Tuning a nanobody against nucleoside 2-deoxyribosyltransferase

An asparagine at the very end of the chain marks this site on nucleoside 2-deoxyribosyltransferase, the target. It follows a lysine-rich helix, which in turn follows a loop. Nothing here comes from a laboratory assay: every structure and every effect on binding is a model's prediction.

The target sequence is MKVIYPTNPIDVQGIKIFLAGTIDMGNSTDWQQKIIDDFQDLYKEREIVILNPRRDNWDSSWIQSIENKQFNDQVNWELDALEKSDFIIMFFDKNSKSPISLLELGLFADSGKMLVCCEEGFWRKGNIDIVCKRKGIPTFKTLDDLIKALKIKIN

The binder, a nanobody, starts as EVQLVESGGGLVQPGGSLRLSCAASGVTFDTSLMGWFRQAPGKGREFVATHVSYGDIRRTNYADSVKGRFTISRDNAGNSVYLQMNSLRAEDTAVYYCLFIGGPLSSSGGIFEYWGQGTQVTVSS

Residues are numbered sequentially along each chain, without an antibody numbering scheme. All replacements are in the binder, and each trial is compared with the parent sequence, meaning the best design up to that point.

1. Would the L33S and I111F variant hurt the binder's grip on the target? Yes, predicted binding is far weaker, and the parent sequence stays. L33 in CDR1 rests against the target's I152 and N155, while I111 in CDR3 nestles among the target's F140, D145, K148 and A149. The variant has no reliable pose. Serine may offer too little nonpolar surface, or phenylalanine too much bulk.

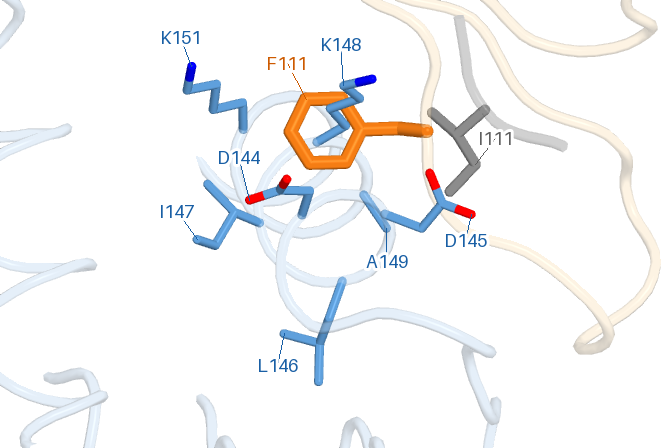
I111F overlaid on the parent pose near target D145, K148 and A149, with the old side chain gray, the new one orange and target residues blue. Only one of the repeated predictions is pictured each time, with dashes for its possible hydrogen bonds; a bond that most other predictions lack is treated as absent in the text.

2. Does F29S help or hurt? It helps, by the model's estimate, and joins the parent sequence. Neither phenylalanine nor serine at this CDR1 position keeps in contact with the target, so the contacts do not explain the gain. An indirect effect on the loop's shape is possible.

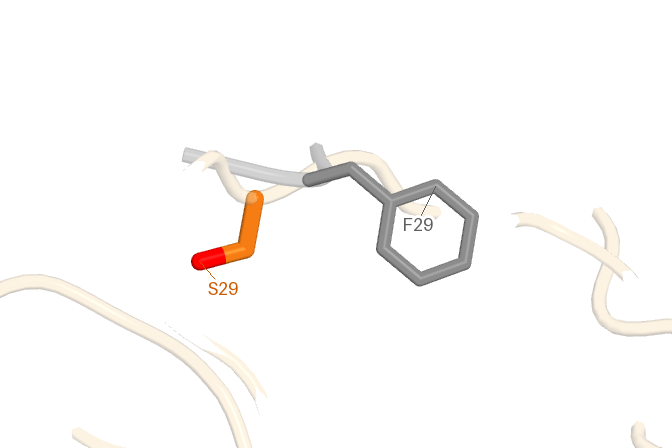
F29S, with no target residue close enough to be drawn.

3. Would S32N with G110S likely compromise the binder's hold? Unlikely; the hold is predicted to tighten, and both are carried forward. Position 32 in CDR1 only grazes the target's I152 before and after, and position 110 in CDR3 has no lasting contact either way. Losing a glycine might steady CDR3, but neither replacement can be credited alone.

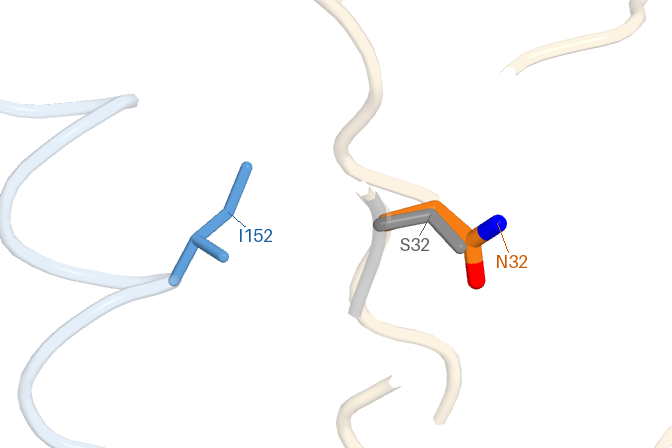
S32N beside target I152.

4. After T50P and S107R, does the binder bind more or less avidly? Much less avidly, the prediction suggests, so both are dropped. In the parent sequence, T50 in CDR2 touches the target's N155, and S107 in CDR3 forms a backbone hydrogen bond with the target's T139. The variant cannot be placed with confidence. Proline could distort its strand, and arginine brings positive charge toward nearby target lysines.

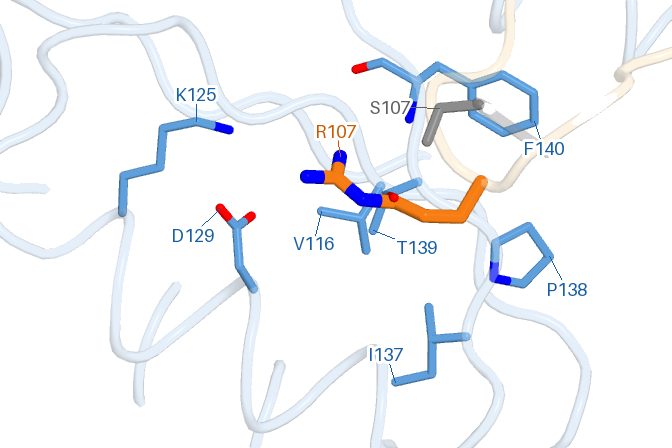
S107R overlaid on the parent pose near target I137, P138, T139 and F140.

5. Would T31S loosen the grip? Yes, it is expected to weaken binding and is not kept. Both threonine and serine at this CDR1 position just brush the target's I152. Elsewhere, the binder's V52 gains contact with I152, while its framework F47 loses a backbone hydrogen bond to the target's L42. Removing a methyl group may shift how the whole binder sits.

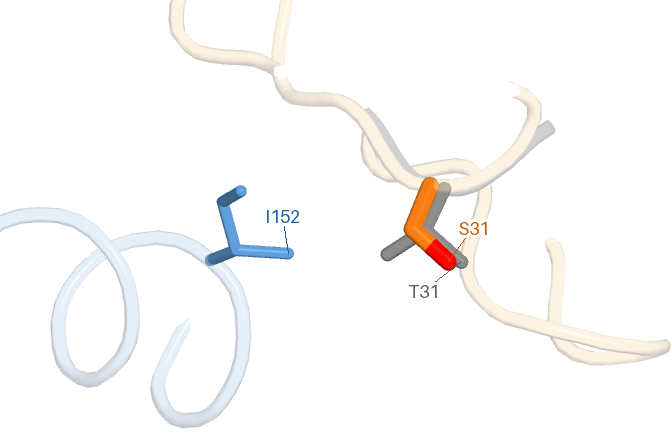
T31S beside target I152.

6. Do T31N, N32S and I111G together help or hurt? They hurt badly in the model, and the parent sequence stands. The two CDR1 residues only skim the target's I152, whereas I111 fills the space among target F140, D145, K148 and A149. No dependable pose remains. Glycine would leave that space empty, making it the likeliest cause, though the trial does not isolate it.

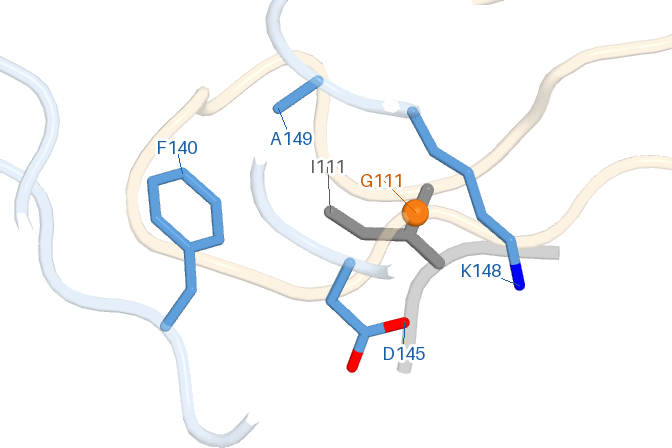
I111G overlaid on the parent pose near target F140, D145, K148 and A149.

7. Would T50S, G103L and S107H likely compromise the hold? Yes, severely according to the prediction, and none is retained. The parent's T50 meets the target's N155, its S107 bonds to the backbone of target T139, and its G103 in CDR3 has no regular contact. The variant's placement is uncertain. Serine trims a contacting side chain, while leucine and histidine might crowd or reshape CDR3.

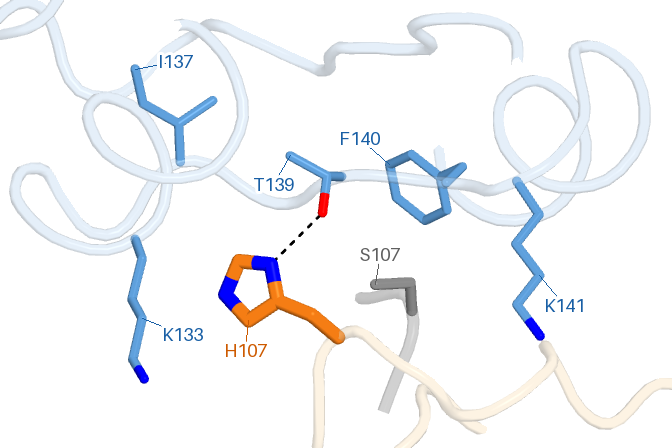
S107H near target K133, I137, T139, F140 and K141.

8. After V52L, is binding more or less avid? Far less avid, as computed, so valine stays. V52 in CDR2 lies against the target's terminal N155, and with leucine the model finds no convincing pose. Both side chains are nonpolar, so leucine's extra length or different branching probably fits this spot poorly.

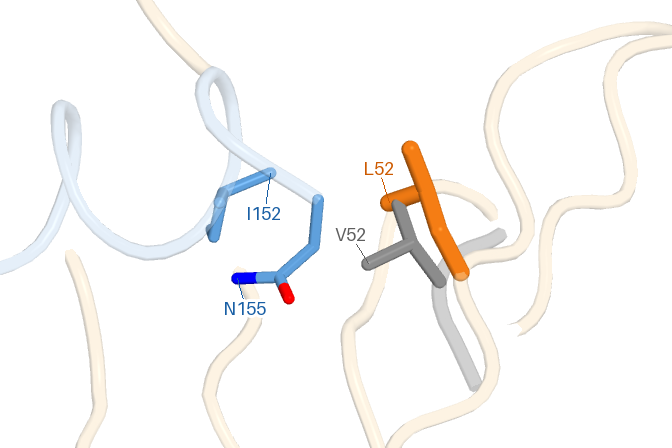
V52L near target I152 and N155.

9. Would the R59L and L105F variant hurt the grip? Yes, predicted binding falls sharply, and the pair is discarded. R59 in CDR2 hydrogen-bonds to the backbone of the target's I152, K153 and N155, capping the end of the helix. L105 in CDR3 leans on target A149, I152 and K153. The variant lacks a trustworthy pose. Leucine cannot supply arginine's hydrogen bonds, and phenylalanine may be too large beside the helix.

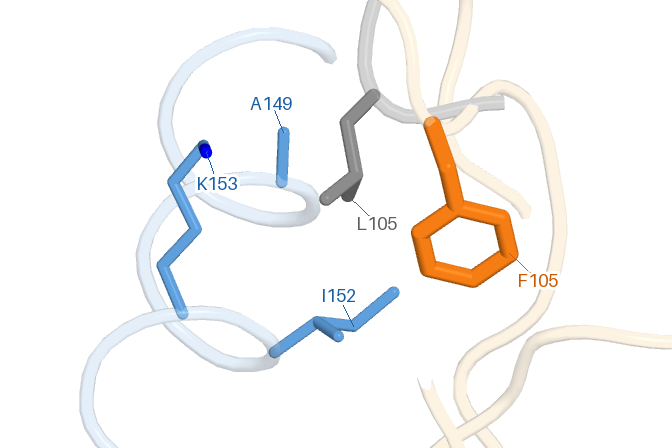
L105F overlaid on the parent pose near target A149, I152 and K153.

10. Does pairing T31D with E113Y help or hurt? It hurts greatly in the prediction, leaving the parent sequence unchanged. T31 is marginal to the target's I152, but E113 in CDR3 lies along the target's K148 and forms a salt bridge with its K151. No clear pose emerges. Tyrosine gives up the charge that suits those lysines, although the new aspartate may also contribute.

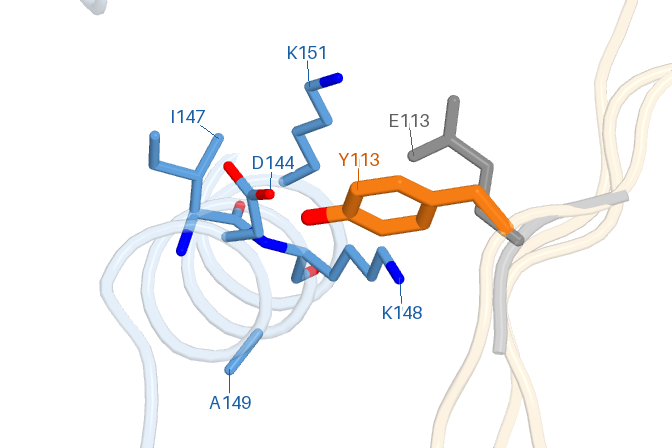
E113Y overlaid on the parent pose near target K148 and K151.

11. Would S107L, G109S and I111V likely compromise the hold? Unlikely; the modelled hold tightens, and all three enter the parent sequence. L107 trades serine's backbone bond to target T139 for contact with target K133. Position 109, previously out of contact, now forms backbone hydrogen bonds with target T139 and K141 and touches F140. V111 keeps isoleucine's neighbors and adds a backbone hydrogen bond to target D145. The binder's S106 leaves target P138 and, along with S108, bonds to the T139 backbone, while its L105 shifts from target I152 to F140. CDR3 appears to settle along the target's loop like a paired strand, a gain that belongs to the set.

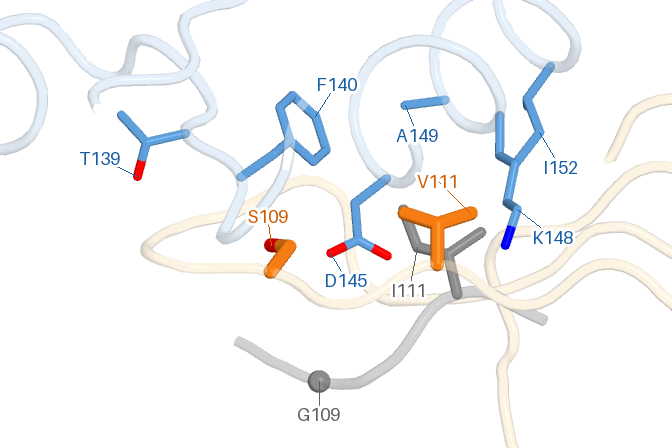
I111V and G109S near target T139, F140, D145, K148 and A149.

12. After D56S and G102Y, does the binder bind more or less avidly? Apparently neither; predicted binding is about the same, and the pair is not adopted. Position 56 in CDR2 stays clear of the target, and position 102 in CDR3 only brushes target I152 as either glycine or tyrosine. The binder's T31 sits more firmly against I152, without evident benefit.

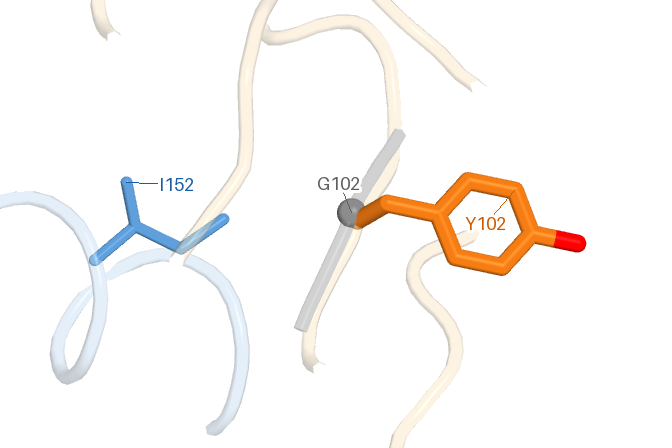
G102Y beside target I152.

13. Would the R59S, S110D and V111Q variant hurt the grip? Yes, it is predicted to weaken binding greatly and is set aside. In the parent sequence, R59 bonds to the target's chain end, S110 grazes target K141 and D145, and V111 tucks in beside target F140 and A149. The variant has no credible pose. Serine is probably too short to replace arginine, aspartate could repel D145, and glutamine is polar for that hollow.

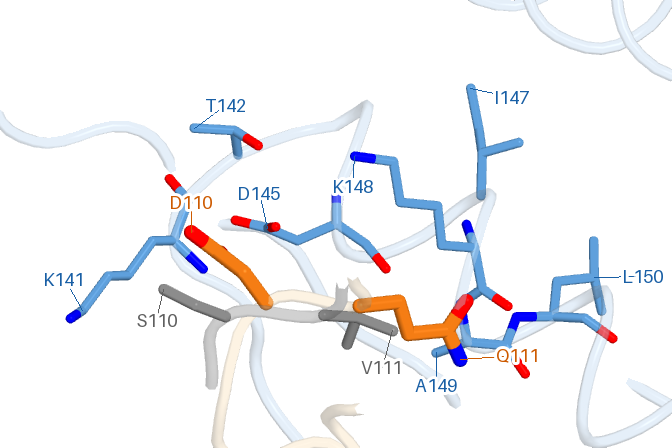
V111Q and S110D overlaid on the parent pose near target K141, D145, K148 and A149.

14. Does G102Y alone help or hurt? It hurts heavily in the model, so glycine remains. G102 makes only glancing contact with the target's I152, yet with tyrosine no pose is reliable. The same replacement is tolerated alongside D56S in trial 12, and the contacts do not explain the difference, so a simple clash is a doubtful reading.

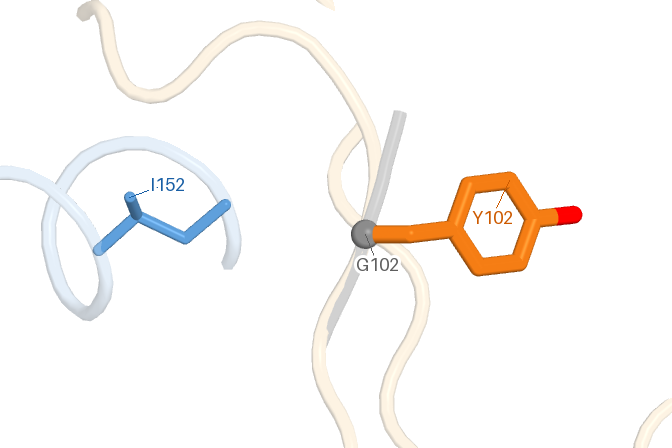
G102Y overlaid on the parent pose beside target I152.

15. Would L107S, S108P and S109A likely compromise the hold? Yes, the computed hold is far weaker, and all are rejected. Position 107 loses target K133 and just skims T139. P108 and A109 lose steady contact with the target, including the backbone bonds to T139 and K141. The binder's S106 also loses its T139 bond, and its L105 and V111 part from target F140. Proline, which lacks a backbone NH and restricts the chain, could undo the pairing, but the other replacements may share responsibility.

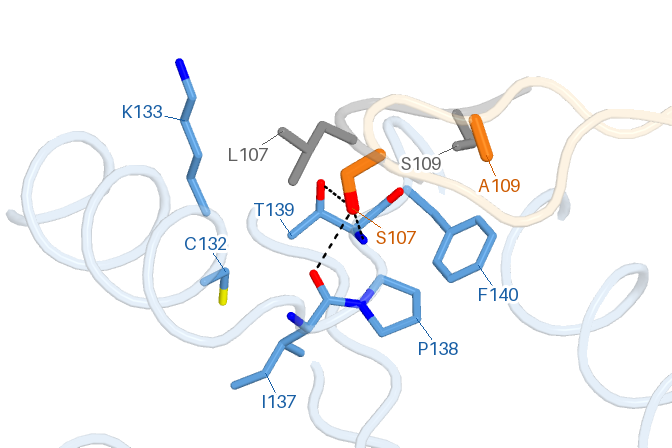
S109A and L107S near target K133, P138, T139 and F140.

16. After V52A, R59A and S109G, is binding more or less avid? Much less avid, the model indicates, and the parent sequence is retained. V52 and R59 normally meet the target's N155, while S109 pairs with target T139 and K141. No firm pose is found. Earlier designs dock with glycine at 109, which casts more suspicion on the two shortened CDR2 side chains.

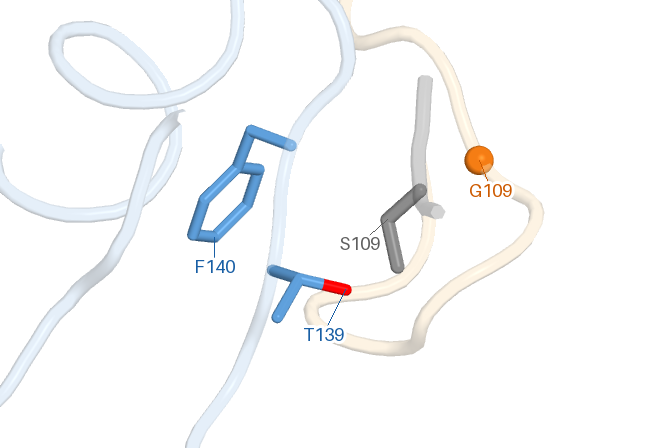
S109G near target T139 and F140.

17. Would D56S alone hurt the grip? No, predicted binding holds about steady, and the replacement is not taken up. Neither side chain has a lasting target contact, so the charge here probably matters little. As in trial 12, the binder's T31 gains contact with target I152.

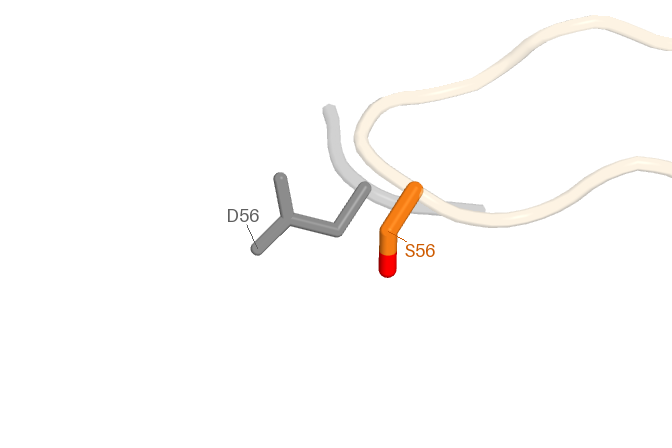
D56S, with no target residue close enough to be drawn.

The best design overall comes from trial 11 and carries F29S, S32N, S107L, G109S, G110S and I111V. It is predicted to bind far better than the starting design, with moderate confidence in the modelled interface.

Its sequence is EVQLVESGGGLVQPGGSLRLSCAASGVTSDTNLMGWFRQAPGKGREFVATHVSYGDIRRTNYADSVKGRFTISRDNAGNSVYLQMNSLRAEDTAVYYCLFIGGPLSLSSSVFEYWGQGTQVTVSS

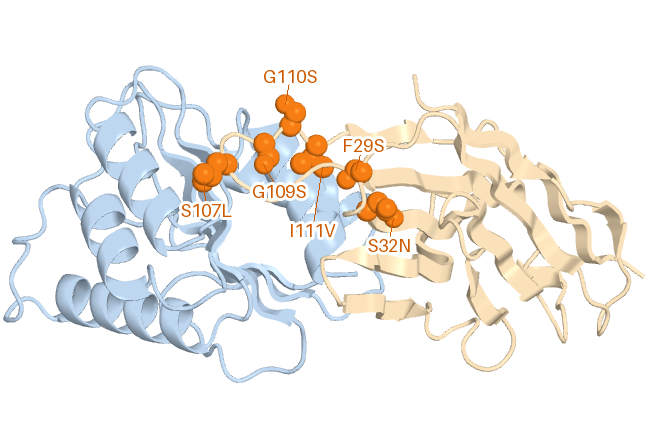
The final complex, with the target pale blue, the binder pale orange and side chains that differ from the start as orange spheres.

What does this target want from a binder? At its chain end, the predictions favor an arginine at binder position 59 to donate hydrogen bonds, with L33, T50, V52 and N61 surrounding the target's N155. Along its helix, they favor aliphatic side chains at binder positions 101, 105 and 111, and a glutamate at 113 facing the target's K151. At its loop, they favor a CDR3 backbone paired with target T139 and K141, provided here by serines at 106, 108 and 109, with L107 reaching target K133. The binder's framework F37 and F47 add contact with target L42 and R46.

The predictions argue against leucine at binder position 52, serine at 31 and, less consistently, tyrosine at 102. With less certainty, because these replacements come in groups, they also disfavor losing R59 or E113, placing proline at 50 or 108, and putting an aromatic residue, a polar residue or glycine at 111.